Target: Phage protein, from Gualtarvirus

Target sequence: MYAYAVVYKDKDGYVEYVKNPDTDSYMLYDNNQTAQKAVSFIKEYYKNLLKPKVITKRRFFKKEIIYERIPDVLRNQYKNILNTITVKKVSIL

Starting binder sequence: MSRFVIRVELKSKDGRRQLIEATVERRDGGWEIRLSNPPRRTKKARELAAIIIRFAARVAKIRTTSSSRSRLAAALRRLRRVLRRRAREAQ

The predicted pose of the binder on its target:
């Protein structure tokens, strides 16, 4: 029996199973097409995390717009996930 | 029906017992598996998690394609045996 998993490679080249960020659960699918849809969902999630955050601060009678960036360690991790995420057919024996 | 829990007890070299629970939930076109007491981020712990994930999906597939309790019990016994063997090899 086989299933389709969503995986990525960590910085050392090891395969890691991707978790659904909404449920903190690992994802396995019946077919490749459904797994590819999950890859797309996960890509959009990490792309959004990489976008600079716009923060509006009030100082006296002014609004200031500040762009907040995530730490470099997390940015590199998210970029690596985006670059290596794929569907892997796995045996469930 | 759409959600179940697999429990596996592992015994470490020092005799301590560790209970691993995998909550398996049917989702549209697949399964989601959540581990209680997630393993540490060591290479060995990652390998154990991968085994649990793959066998939890096997159990889920048996439950959806068969009404036989004996087949489900056999699959769970196999899972427990594989996990115990891999835990010994990883120590």
């Amino acid at each position: 029996m086989y299933a389709y998993a969503v995986v990525y490679k960590d910085k050392d080249g090891y395969v890691e199973y991707v978790k659904n960020p909404d449920t903190d659960s690992y994802m396995l699918y019946d077919n490749n097409q459904t797994a590819q849809k999950a890859v797309s969902f996960i890509k959009e999630y990490y792309k959004n995390l990489l976008k600079p955050k716009v923060i509006t601060k009030r100082r006296f009678f002014k609004k200031e717009i500040i762009y907040e960036r995530i730490p470099d360690v997390l940015r590199n991790q998210y970029k690596n996930i985006l670059n290596t995420i794929t569907v892997k057919k796995v045996s469930i024996l | 029906m759409s959600r179940f829990v697999i429990r596996v007890e592992l015994k470490s070299k020092d005799g301590r017992r560790q209970l691993i629970e995998a909550t398996v939930e049917r989702r549209d076109g697949g399964w989601e598996i959540r581990l209680s007491n997630p393993p540490r981020r060591t290479k060995k712990a990652r390998e154990l998690a991968a085994i649990i994930i793959r066998f939890a999906a096997r159990v889920a597939k048996i439950r959806t394609t068969s009404s036989s309790r004996s087949r489900l019990a056999a699959a769970l016994r196999r899972l427990r045996r594989v996990l115990r063997r891999r835990a010994r090899e990883a120590q």

All structures and binding outcomes here were predicted by a computer model, not measured.

## Mutant 1: A49K

Binder A49, in the first helix, had no consistent contact with the target. With lysine there, predicted binding was stronger, and the mutant became the parent sequence. K49 formed a salt bridge with target E16 and lay against target Y26. Its length and positive charge probably let it reach an acidic partner that alanine could not.

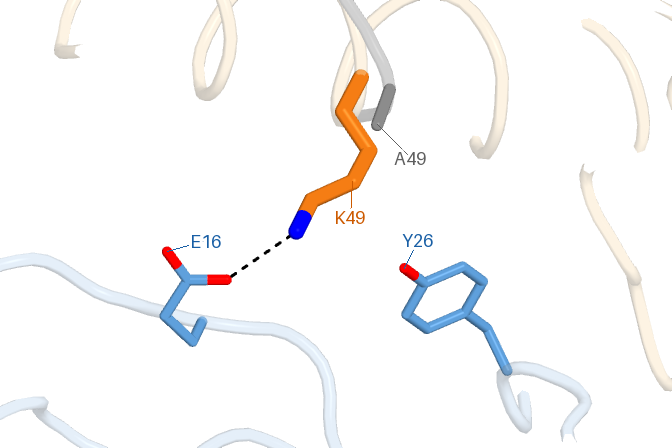
A49K, with the old side chain in gray, the new one in orange, and target E16 and Y26 in blue. Dashes in these pictures mark polar contacts in a single prediction; the discussion ignores those that don't recur across predictions.

## Mutant 2: R54Y

Binder R54, in the same helix, hydrogen-bonded to the backbone of target S91. The tyrosine mutant ranked lower than the parent sequence and was dropped. Y54 hydrogen-bonded to target Y17 and touched Y17 and V90, which apparently did not make up for the lost bond to S91.

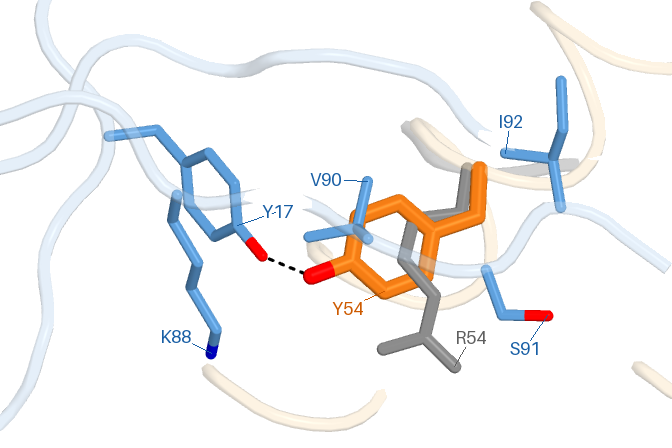
R54Y beside target Y17, V90 and S91.

## Mutant 3: G29D+W31Y

Binder G29, in a loop, and W31, in the third strand, made backbone hydrogen bonds with target D30 and L28, respectively; W31 also touched D30. Predicted binding was about the same, so the parent sequence stayed. Both backbone bonds survived. D29 gained contact with target Y29 and T34 while Y31 lost contact with target D30, possibly an even trade.

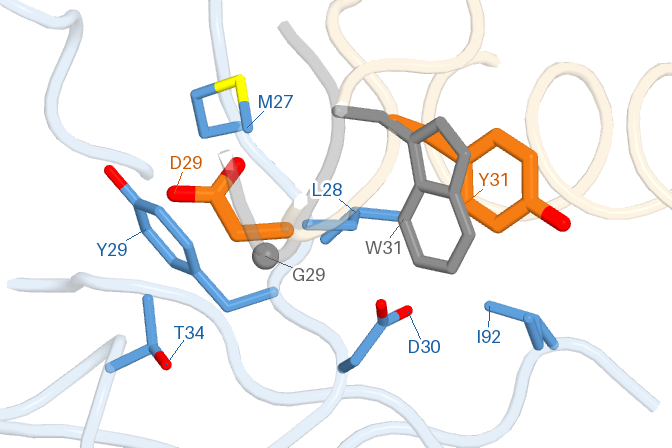
G29D+W31Y with target L28, Y29, D30 and T34.

## Mutant 4: R46K

From the first helix, binder R46 formed salt bridges with target D10 and E16 and rested against Y14. Lysine ranked level with the parent sequence and was not kept. K46 lost the Y14 contact but retained both bridges, suggesting that positive charge mattered more than arginine's shape.

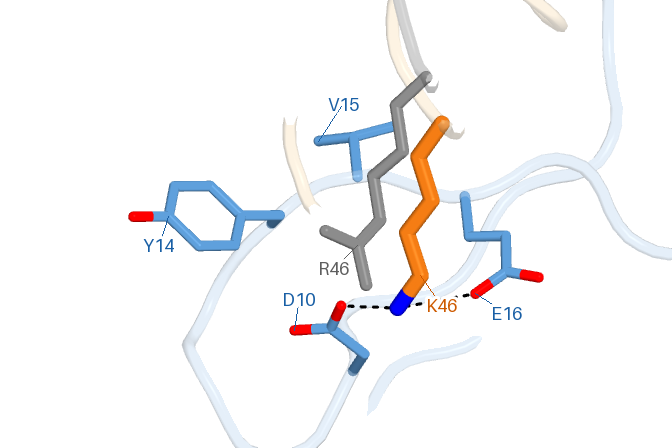
R46K near target D10, Y14 and E16.

## Mutant 5: R26H+I33L

Binder R26, in the second strand, formed a salt bridge with target D30, while I33, in the third, paired with the backbone of target Y26. The substitutions made little predicted difference and were set aside. H26 lost the bridge; L33 kept the pairing and touched target L28. Either the bridge contributed little or leucine compensated.

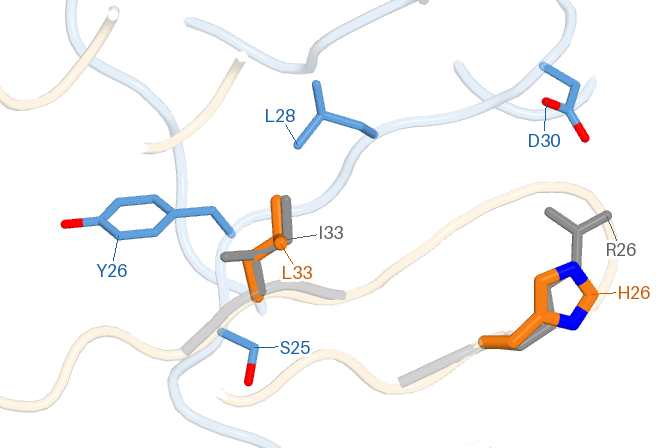
R26H+I33L with target Y26, L28 and D30.

## Mutant 6: R58K+L79F

Binder R58, in the first helix, lay against target I92, and L79, in the second, had no regular target contact. The mutant ranked alongside the parent sequence, which was retained. K58 added contact with target L93 and a hydrogen bond to its backbone, to no evident benefit. F79 stayed out of the interface.

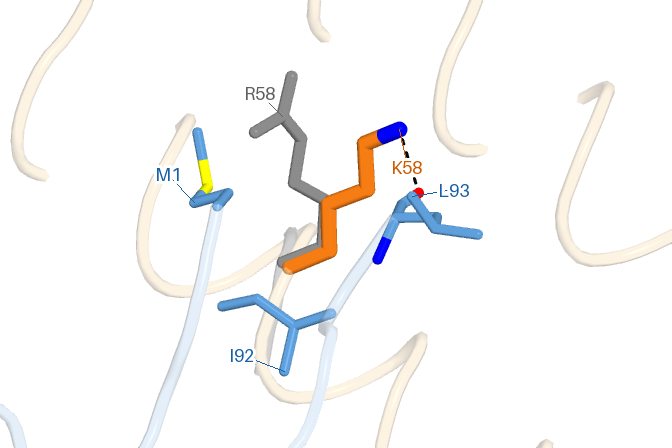
R58K beside target M1, I92 and L93.

## Mutant 7: R41E

Binder R41 sat in a loop without a lasting target contact. Reversing its charge left predicted binding essentially unchanged, and the substitution was not adopted. E41 came close to the likewise negative target E16, but a loop may have had enough freedom to ease the repulsion.

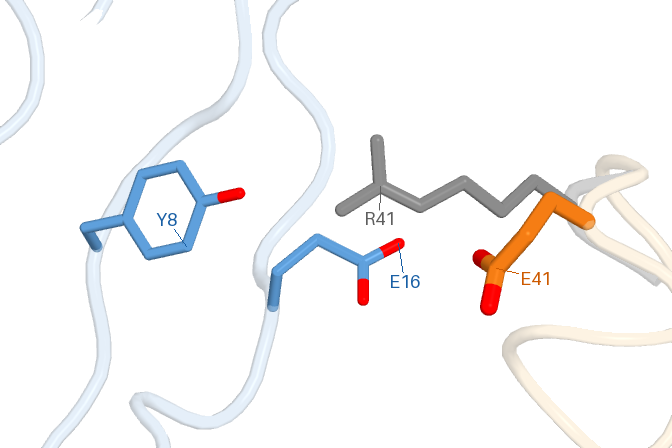
R41E near target Y8 and E16.

## Mutant 8: E32M+R34Y

In the binder's third strand, E32 hydrogen-bonded to target N20 and T23 and touched S25 and M27; binder R34 also touched S25. The ranking hardly moved, and the parent sequence stood. M32 lost the hydrogen bonds but still lay against target T23, S25 and M27, while Y34 only grazed target D24 and S25. Those bonds therefore seemed dispensable in this pairing.

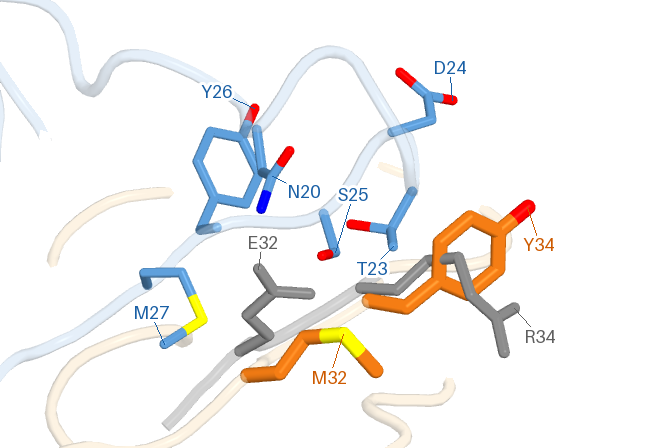
E32M+R34Y with target N20, T23, D24, S25 and M27.

## Mutant 9: I33N+R46L

Binder I33 paired with the backbone of target Y26, and R46 bridged to target D10 and E16. Predicted binding was much weaker, and the mutant was discarded. N33 kept the backbone bond, but L46 lost both salt bridges and touched only target Y14. The missing charge was a likely cause, though a polar residue at 33 may also have contributed.

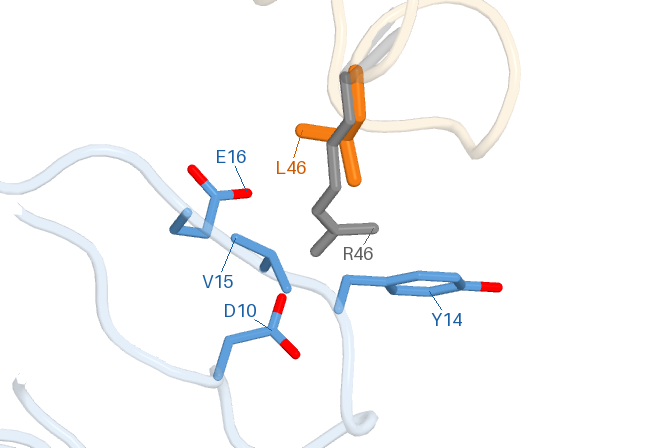
R46L near target D10, Y14 and E16.

## Mutant 10: I33D+A57L

Binder I33, the backbone partner of target Y26, was replaced along with first-helix A57, which touched target I92. The pair was predicted to diminish binding and was not kept. D33 preserved the backbone bond and L57 added contact with target L28, so their contacts did not explain the decline. A charge near hydrophobic L28, or crowding by leucine, may have been responsible.

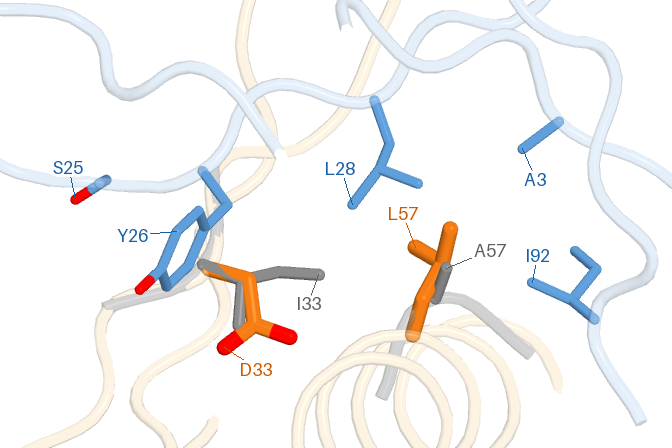
I33D+A57L with target Y26, L28 and I92.

## Mutant 11: R46M+R58E

Binder R46 held salt bridges to target D10 and E16, and R58 touched target I92. This mutant ranked lower, leaving the parent sequence in place. M46 touched target E16 but formed neither bridge, while E58 contacted target M1 and I92. The result again suggested a need for positive charge at 46, although the two substitutions were not separated.

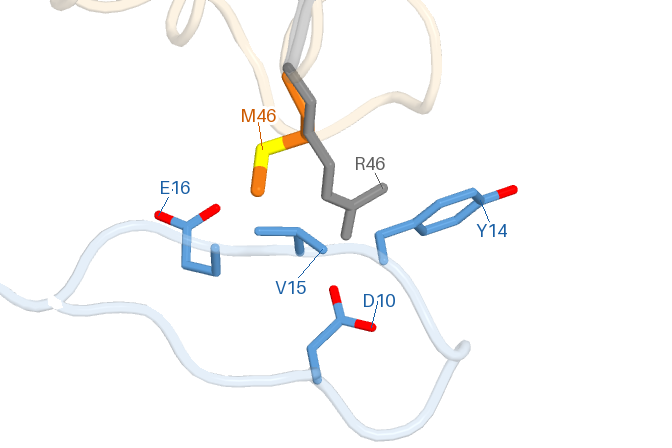
R46M beside target D10, Y14 and E16.

## Mutant 12: R34I

Binder R34 rested against target S25. Isoleucine gave weaker predicted binding and was dropped. I34 only brushed S25, and binder E32 lost its hydrogen bond to target N20. Mutant 8 had tolerated similar losses, so the contacts offered no clear explanation; isoleucine's short, branched shape may have fitted poorly.

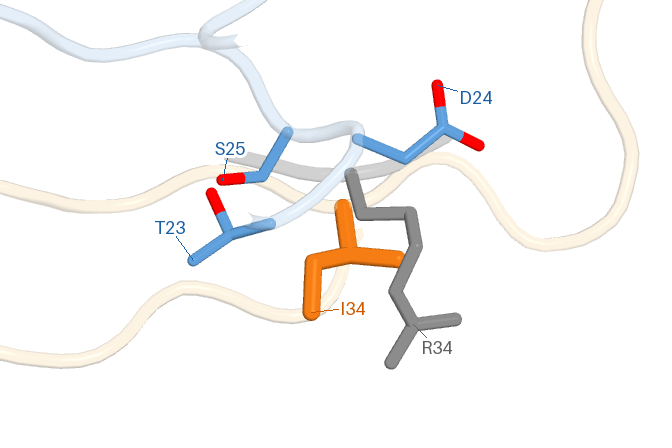
R34I near target T23, D24 and S25.

## Mutant 13: G29W+R58Y

Binder G29 made a backbone bond with target D30, and R58 lay against target I92. With two aromatic replacements, predicted binding held steady, and neither was carried forward. W29 kept the bond and reached target M27 and Y29, while Y58 added target L93. Losses elsewhere, including binder W31's contact with target D30, may have offset these gains.

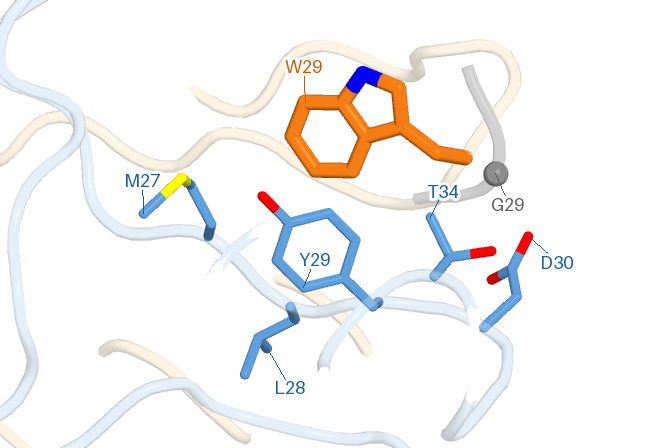
G29W with target M27, Y29 and D30.

## Mutant 14: W31F

Binder W31 paired with the backbone of target L28 and touched D30. Phenylalanine ranked about equally, so the parent sequence remained. F31 kept the backbone bond and leaned on L28 instead of D30, suggesting that a smaller ring was sufficient.

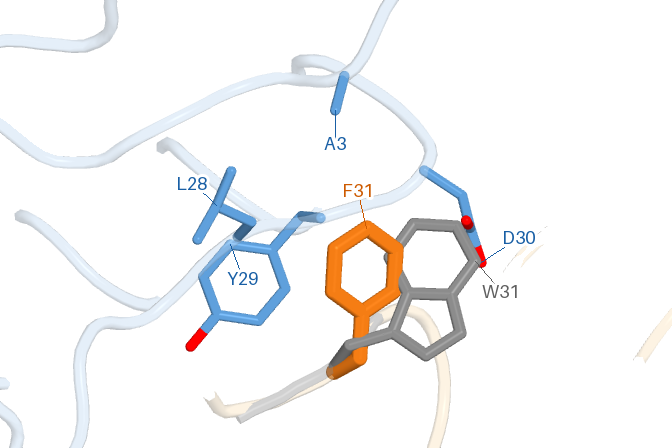
W31F beside target L28, Y29 and D30.

## Mutant 15: K61Y

Binder K61, in the first helix, touched target M1 and I92. Tyrosine had no appreciable effect on predicted binding and was not retained. Y61 touched only M1, so the contact with I92 from this position probably counted for little.

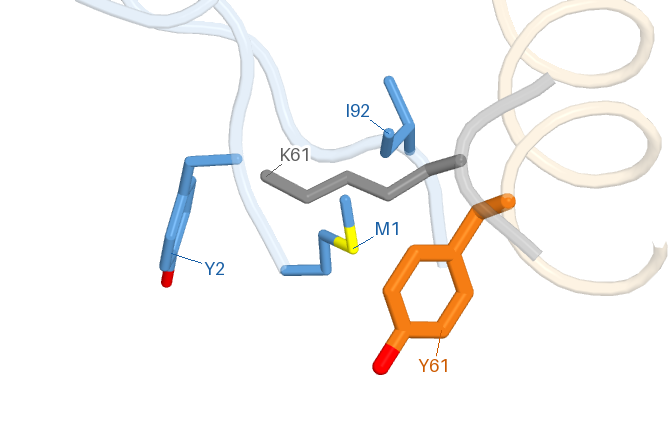
K61Y near target M1, Y2 and I92.

## Mutant 16: G30A+R58F

Binder G30, in the third strand, only skimmed target L28, Y29 and D30, while R58 touched target I92. Together the substitutions were predicted to boost binding, and both joined A49K in the parent sequence. A30 settled against target Y29, and F58 contacted target M1, Y2, A3, S91 and I92, though binder G29 lost its backbone bond to target D30. The phenyl ring plausibly suited the largely nonpolar patch where the target chain's two ends met, but neither substitution was tested alone.

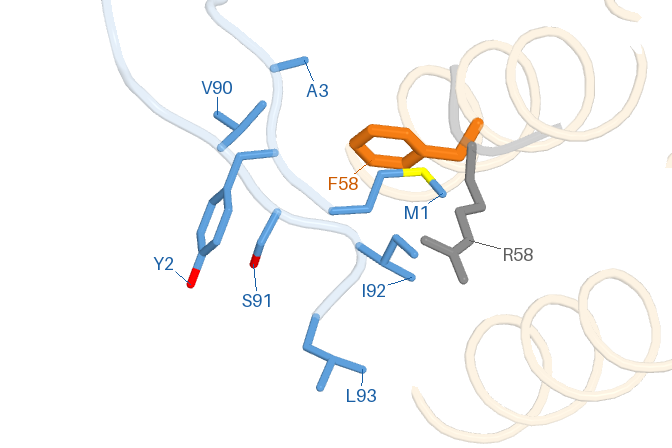
R58F among target M1, Y2, A3, S91 and I92.

## Mutant 17: W31Y+F55K

In the new parent sequence, binder W31 made only its backbone bond with target L28, and first-helix F55 had no stable target contact. The mutant ranked higher, and both substitutions were kept. Y31 retained that bond, lay against target L28, Y29 and D30, and hydrogen-bonded to D30. K55 touched target L93 and bonded to its backbone, and binder G29 regained its bond to target D30. Either new side chain could have helped; W31Y had brought no gain alongside G29D in the earlier parent sequence.

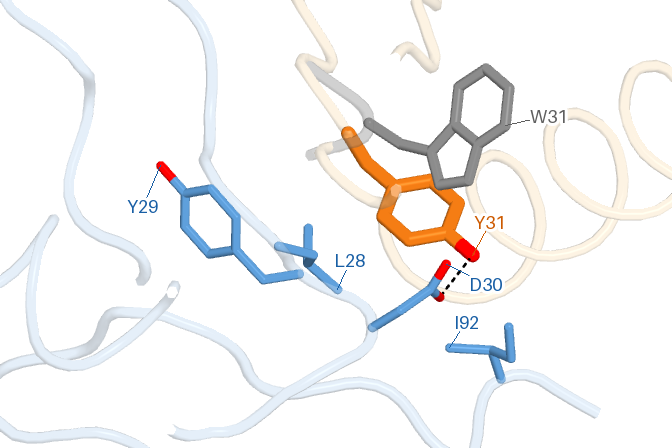
W31Y with target L28, Y29 and D30.

## Final design

The best design was mutant 17, carrying G30A+W31Y+A49K+F55K+R58F. It ranked far higher than the starting binder, and its interface was predicted with confidence.

Final binder sequence: MSRFVIRVELKSKDGRRQLIEATVERRDGAYEIRLSNPPRRTKKARELKAIIIRKAAFVAKIRTTSSSRSRLAAALRRLRRVLRRRAREAQ

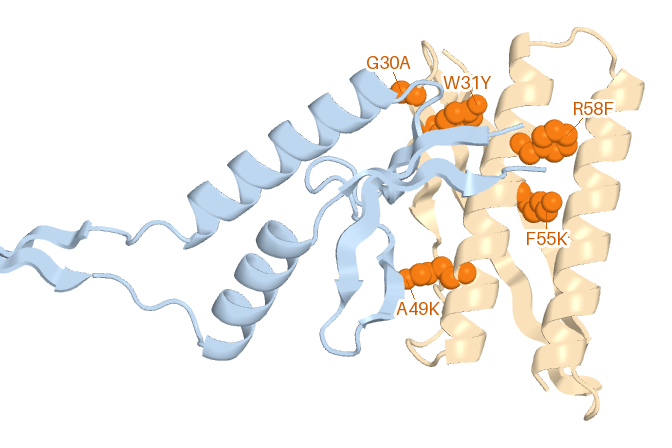
The final complex, with the target in pale blue, the binder in pale orange, and side chains that differ from the start as orange spheres.

## What the predictions favored

The predictions favored positive side chains facing target D10 and E16: arginine or lysine at binder 46, and lysine at 49, the only substitution to improve the ranking on its own. They also favored a binder whose backbone at 29, 31 and 33 paired with target D30, L28 and Y26. Along that stretch, the best design had alanine at 30, tyrosine at 31 and hydrophobic isoleucine at 33.

Further along the binder's first helix, I53 lay against target Y17, Y26 and L28, though it was never varied. Near the target's chain ends, the preferred binder residues were arginine at 54 and lysine at 55, both donating hydrogen bonds to the target backbone, and phenylalanine at 58 against target M1, I92 and L93. The gains at 30, 31, 55 and 58 came only in pairs.

The predictions argued against R54Y and R34I and, less certainly because they came in double mutants, against an uncharged residue at 46 or a polar or acidic one at 33.